# Nanobody design review: a Streptomyces NUDIX domain-containing protein

Target sequence: MIECVRAVLLTPAGRLLLIRRTWPGATPYRVFPGGHVEPDDPGLRAALVREIREETGAEPQITGLLHVLADAHQRQYFYLARIRSWSRRTAPVRSSPTRTAASTGSRKSR

Starting nanobody (both chains numbered sequentially, with no antibody scheme): QVQLVESGGGLVQAGGSLRLSCGASGTTSNIFLVGWYRQASGKQRELVASIDALSYANYADSVKGRFTISRDNAKNTVYLQMNSLKPEDTAVYYCKAEAIGGAGAEDYWGQGTQVTVSS

Predicted complex (target, then binder):
């Protein structure tokens, strides 16, 4: 069972911040920021803070757990969180770096 | 999975009030954000107000203090109370629900309801 943490990450304007993934030969899609819980993480919230700092350069304010998706192979914990600012320069290389406004309402994943 | 039905639009004189409703049906437990957007003729669609699953609300500067977003979880309905309406509030108002869909977000839109503020 692989454990993942994900953020429903809201900007001060109340807009959702997503990571746009692009791969050669694949349709672009958008995912919630986050990743795998690592053995050295002290808990789920700590893992989420680490992932959000890595992806955005910002410290999130975690509000609470919203939803859990689980199947035979993994369990994903979705937290509601907020940030005041973020840096495109710290986004993963394979995420879409082009953000000139809030990410909501842009290209959607299927 | 999610269907949205807007109501409450119409014609109103400046200074008046309207309440928009956005009723949600289908699989609603994974909705994390509901927002009202508006689009005036010849302009881009803009966010007016949003409310998240923990009832935290946000507003565009142009409507702050005049509009209030709220939610009735028992009815799966989100409301936009619009007070002190101005002609510049004239637009088609759309409800949008955002839901957790696996690793990504799923967006659902209503068909829109016209709000016209005369004077």
């Amino acid at each position: 069972m692989i454990e993942c943490v994900r953020a429903v990450l809201l900007t001060p304007a109340g807009r959702l911040l997503l990571i746009r993934r692009t791969w050669p030969g694949a349709t672009p899609y958008r995912v919630f920021p986050g990743g795998h819980v690592e053995p050295d993480d002290p808990g789920l919230r700590a893992a989420l803070v680490r992932e959000i700092r890595e992806e955005t350069g910002a410290e999130p304010q975690i509000t609470g757990l919203l939803h859990v998706l689980a199947d035979a192979h993994q369990r994903q914990y979705f937290y509601l969180a907020r940030i005041r600012s973020w840096s495109r320069r710290t986004a993963p290389v394979r995420s879409s770096p082009t953000r000139t406004a809030a990410s909501t309402g842009s290209r959607k994943s299927r | 999975q999610v269907q949205l039905v807007e109501s409450g639009g119409g014609l109103v004189q400046a200074g008046g009030s309207l309440r928009l409703s956005c009723g949600a049906s289908g699989t609603t437990s994974n909705i994390f954000l509901v927002g009202w957007y508006r689009q005036a003729s010849g302009k881009q669609r803009e966010l007016v107000a949003s409310i998240d699953a923990l009832s935290y609300a946000n507003y565009a500067d142009s409507v702050k203090g005049r509009f209030t977003i709220s939610r009735d979880n028992a009815k799966n309905t989100v409301y936009l109370q619009m007070n002190s309406l101005k002609p510049e509030d004239t637009a088609v108002y759309y409800c949008k629900a955002e839901a957790i869909g696996g690793a990504g977000a799923e967006d659902y839109w209503g068909q829109g309801t016209q709000v016209t503020v005369s004077s």

Every structure described here, and every gain, loss or tie in binding, was computed rather than measured.

## 1. G104A

With G104A, the nanobody was predicted to hold the target about as tightly as before. Gly104 in CDR3 only grazed target Arg30, Val31 and Phe32. Alanine shifted the pose but still only grazed Arg30 and Phe32, so its methyl group apparently found little to rest against. The starting design remained the current lead.

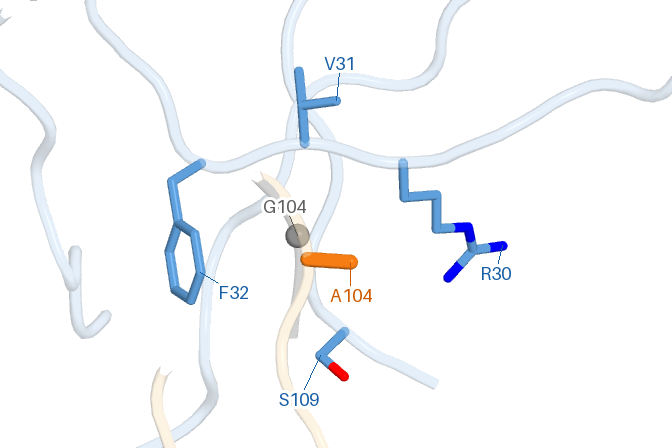
G104A near target Arg30, Val31 and Phe32, with the old side chain gray, the new one orange and target residues blue. Each close-up shows one of several predicted models, with close polar atoms joined by dashes; the text follows the consensus of the predictions, so the two can differ.

## 2. S29Y

Relative to the current lead, S29Y neither raised nor lowered predicted affinity. In CDR1, tyrosine packed against target His67, which serine had only brushed. The added contact brought no evident benefit, and serine was kept.

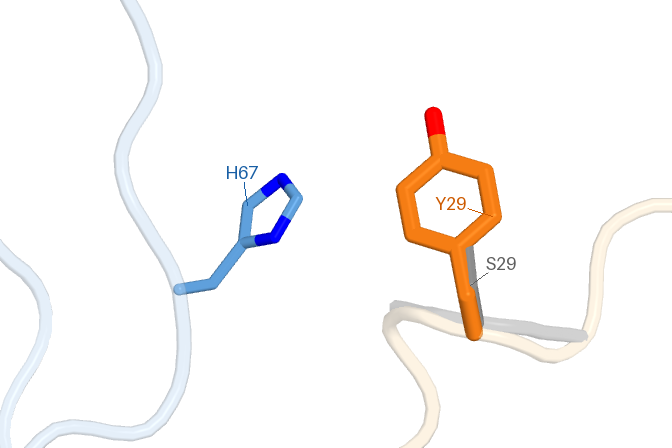
S29Y beside target His67.

## 3. G102L

Modelling placed G102L level with the current lead. Gly102 in CDR3 lightly touched target Leu69 and Phe78. Leucine packed against Leu69, but the pose moved and binder Ala103 lost its backbone hydrogen bond to target Phe32. The gain and loss may have cancelled, and the substitution was set aside.

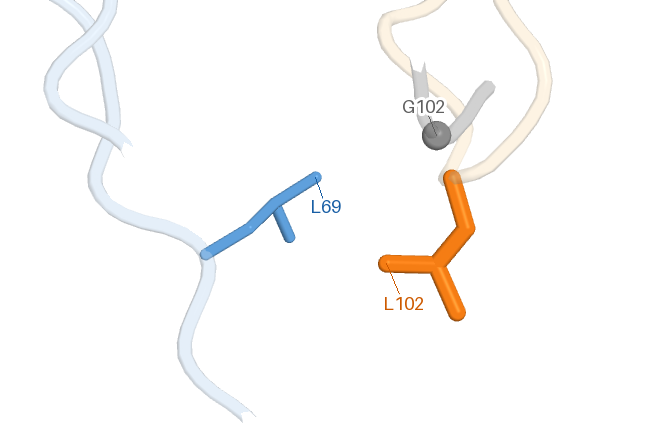
G102L beside target Leu69.

## 4. Y56R

The candidate carrying Y56R matched the current lead in predicted binding. Tyr56 in CDR2 lay against target Arg82. Arginine preserved that packing in a shifted pose while bringing two positive charges close together. Any repulsion seemed tolerable, but nothing was gained and tyrosine stayed.

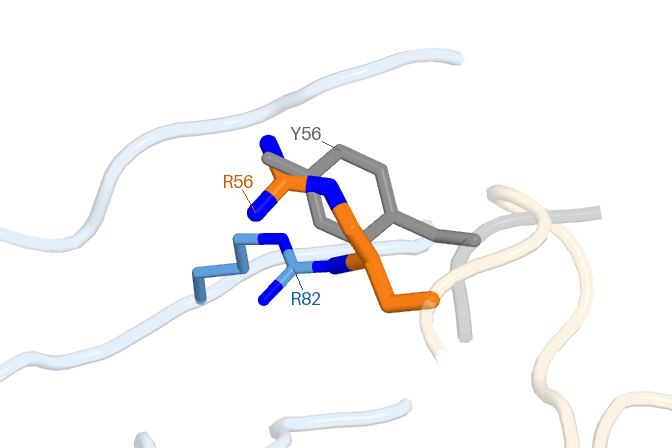
Y56R beside target Arg82.

## 5. F32M

With F32M, the target was expected to be held more tightly. The binder's Phe32, in CDR1, had contacted target Val8, Leu16 and Phe32. Methionine kept Val8 and exchanged the other two for Leu66. Elsewhere, binder Leu33 gained packing against target Leu10 and Leu16, and binder Ala53 against target Leu66. A slimmer, flexible side chain may have let its neighbors settle onto this hydrophobic surface. This candidate became the current lead.

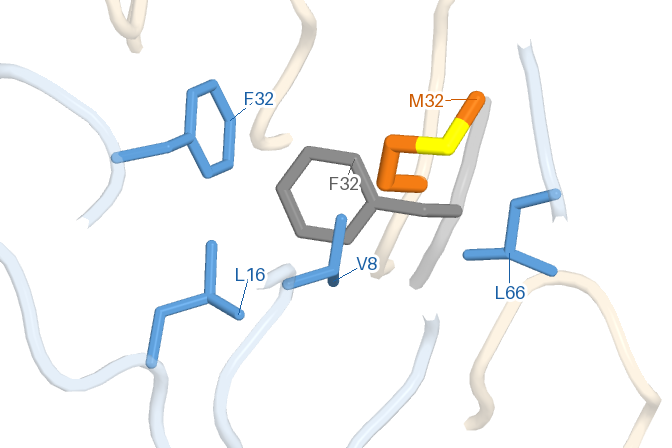
F32M among target Val8, Leu16, Phe32 and Leu66.

## 6. D52Y

D52Y sharply lowered predicted affinity relative to the current lead. Asp52 in CDR2 had formed a salt bridge with target Arg82 and packed against target Leu10 and Leu80. The tyrosine candidate could not be placed reliably, so its contacts were unknown. Loss of the charge pair and added bulk were both plausible causes. Aspartate was retained.

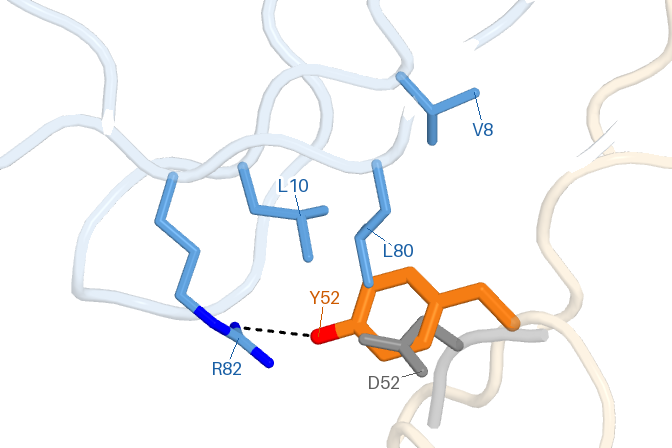
D52Y with target Val8, Leu10, Leu80 and Arg82.

## 7. D107A

The calculations ranked D107A alongside the current lead. Asp107 in CDR3 had a salt bridge to target Arg30, which alanine scarcely reached, and binder Ala53 also lost its contact with target Leu66. This salt bridge appeared dispensable, though removing it offered no advantage and Asp107 stayed.

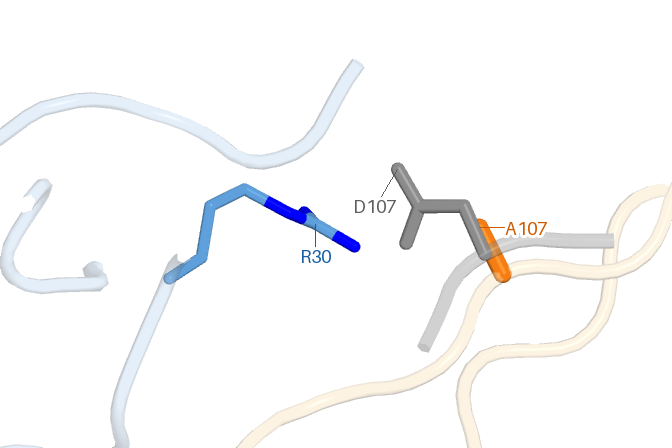
D107A beside target Arg30.

## 8. G104T

The nanobody carrying G104T outperformed the current lead in predicted binding. Where glycine had skimmed target Arg30, Val31 and Phe32, threonine packed against target Tyr29. Its branched side chain probably reached a surface that alanine had not, although alanine was tried on an earlier design. G104T joined F32M in the current lead.

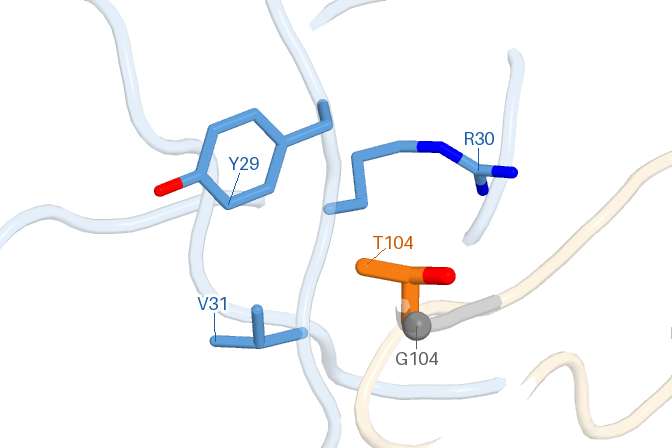
G104T near target Tyr29, Arg30 and Val31.

## 9. M32F

With the reversion M32F, the target was predicted to be held more weakly. Methionine's contacts with target Val8, Leu66 and His67 gave way to Val8, Leu16 and Phe32, and the pose shifted. Binder Ile100 gained target Val8, but binder Leu33 lost target Leu16. Hydrogen bonds from binder Asn30 to target His67 and from binder Ser50 to the target Gly14 backbone also disappeared. The ring again seemed to hinder the seating of other residues, so Met32 was kept.

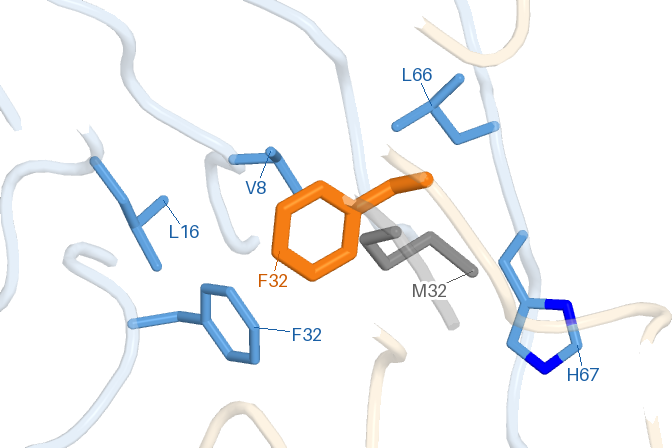
M32F among target Val8, Leu16, Phe32, Leu66 and His67.

## 10. G102L

Made on the current lead, G102L lowered computed affinity. Glycine had lightly touched target Phe32, Leu69, Gln76 and Phe78, whereas leucine found no stable partner. Binder Ala105 gained packing against target Arg30, but binder Ala103 again lost its backbone hydrogen bond to target Phe32. Unlike in candidate 3, leucine had no Leu69 contact to compensate, which may explain the different result. Glycine stayed.

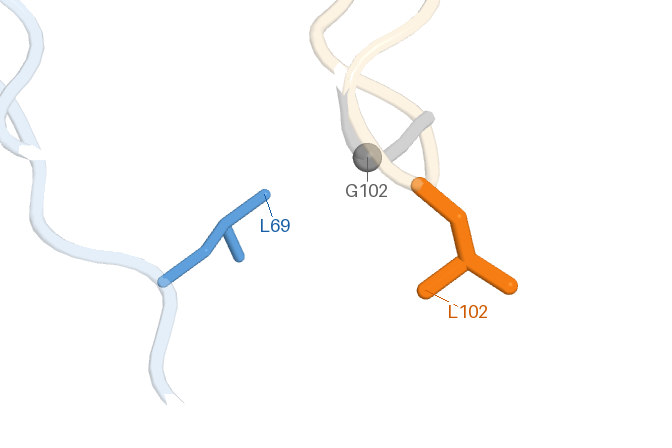
G102L with target Leu69.

## 11. L33M

Modelling put L33M far below the current lead. Leu33 in CDR1 sat against target Leu10, Arg15 and Leu16. Methionine held only Leu10, and binder Ile100 lost its contact with target Leu69. Both side chains are hydrophobic, which suggested that leucine's branched shape mattered here. The substitution was dropped.

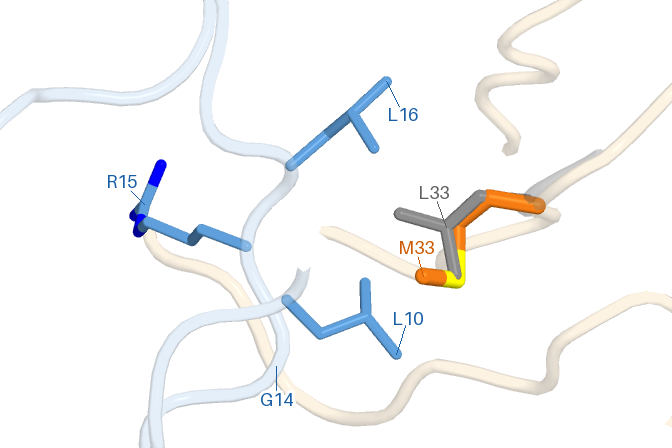
L33M near target Leu10, Gly14, Arg15 and Leu16.

## 12. A99P

The candidate with A99P fell far short of the current lead in predicted binding. Ala99 in CDR3 had made only glancing contact with target Phe32, and the proline version had no dependable pose, so contacts did not explain the drop. Proline restricts the backbone and removes an amide hydrogen, and may have distorted the loop. Alanine was retained.

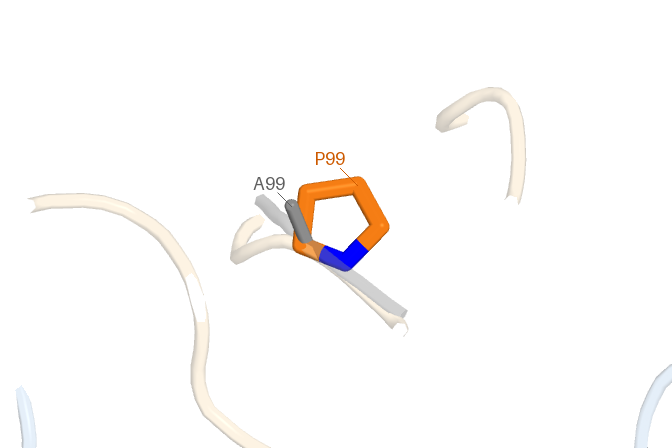
A99P laid onto the earlier design's pose, with no target residue close enough to draw.

## 13. L54A

With L54A, the nanobody was predicted to grip the target more tightly. Leu54 in CDR2 had packed against target Leu66 and Leu80, while alanine merely brushed Leu80. Binder Asn58, however, gained packing against target Ala13. Trimming the side chain may have let CDR2 sit more comfortably, though the contacts offered only a partial explanation. The current lead now carried F32M+L54A+G104T.

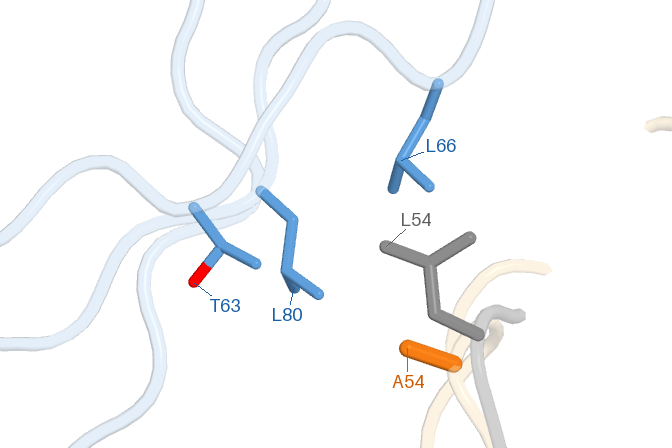
L54A near target Thr63, Leu66 and Leu80.

## 14. L33M

Repeated on the current lead, L33M greatly reduced predicted affinity. This time methionine kept target Leu10 and Leu16 and lost only Arg15. Both methionine candidates lacked that contact, hinting that the fit against Arg15 was part of leucine's value. Leu33 stayed.

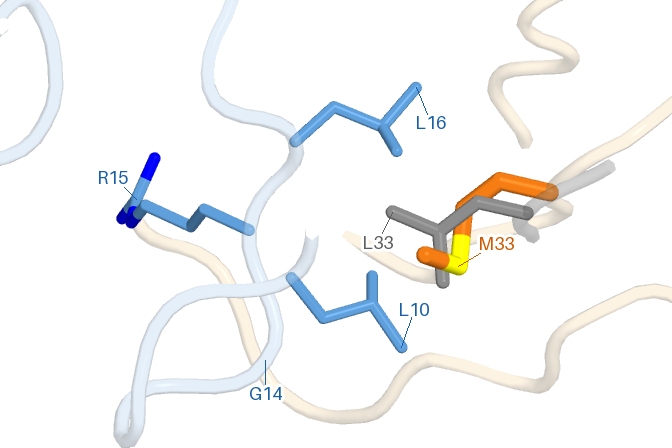
L33M with target Leu10, Gly14, Arg15 and Leu16.

## 15. K96R

Computed binding for K96R was on a par with the current lead. Lys96 in CDR3 had no lasting contact with the target. Arginine came near the like charge of target Arg30, with no apparent cost or benefit, and was not carried forward.

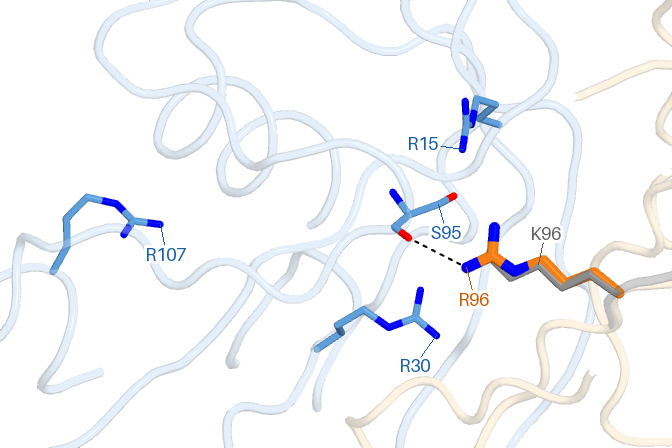
K96R with target Arg15, Arg30, Ser95 and Arg107.

## 16. L33K

The nanobody carrying L33K was predicted to bind far more weakly than the current lead. Lysine traded leucine's packing against target Leu10, Arg15 and Leu16 for a hydrogen bond to the target Gly14 backbone. As the pose shifted, binder Asn30 gained packing against target His67, and binder Met32 against target Leu16 and Phe32. However, binder Leu47 lost target Arg15, and binder Ser50 and Asn58 lost their contacts with target Gly14. A positive charge probably suited this hydrophobic patch beside an arginine poorly, and leucine was kept.

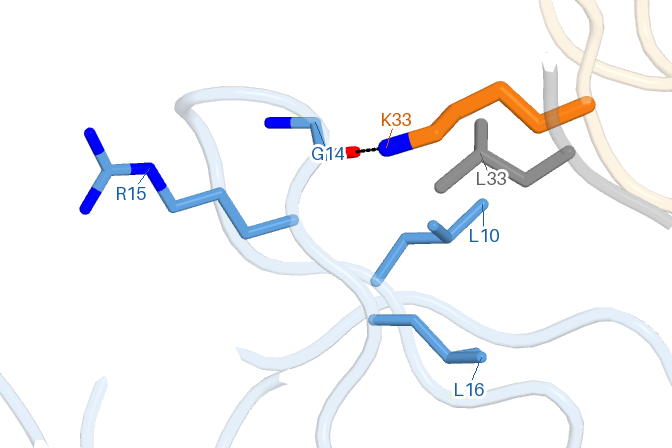
L33K near target Leu10, Gly14, Arg15 and Leu16.

## The resulting design

The best design overall was candidate 13, carrying F32M+L54A+G104T. It was predicted to bind far better than the starting nanobody, with a confidently modelled interface.

Final sequence: QVQLVESGGGLVQAGGSLRLSCGASGTTSNIMLVGWYRQASGKQRELVASIDAASYANYADSVKGRFTISRDNAKNTVYLQMNSLKPEDTAVYYCKAEAIGGATAEDYWGQGTQVTVSS

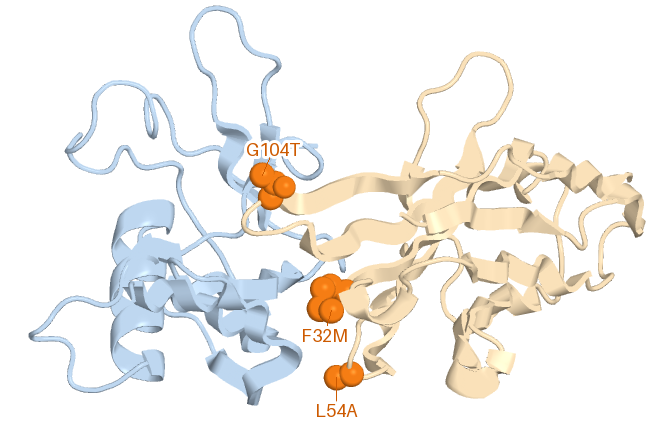
The whole final complex, with the target pale blue, the binder pale orange and the side chains of F32M+L54A+G104T as orange spheres.

## What this target wants from a binder

In CDR1, the predictions favored hydrophobic side chains of particular shapes. Flexible Met32, against target Val8 and Leu66, beat phenylalanine in both directions of the swap. Branched Leu33 covered target Leu10, Arg15 and Leu16, where methionine and lysine both fared far worse.

In CDR2, they favored acidic Asp52 opposite target Arg82, and small alanine over leucine at position 54. Binder Ser50 and Asn58 hydrogen-bonded to the target backbone at Gly14 and Pro12, and framework Leu47 lay against target Arg15, though none of these three was varied.

In CDR3, they favored Thr104 against target Tyr29, with Ala99 and Gly102 left alone. Binder Ala103 and Ala105 made backbone hydrogen bonds to target Phe32 and Arg30. Binder Ile100 spanned target Phe32, His67, Leu69 and Phe78, and binder Glu98 formed a salt bridge with target Arg30. The importance of these four was inferred from contacts alone.

The predictions argued against tyrosine at binder position 52, proline at 99 and leucine at 102. The substitutions tried at 29, 56, 96 and 107 made little difference. An added contact did not by itself ensure a predicted gain, and two of the three improvements came from smaller side chains, accompanied by new packing at other binder residues.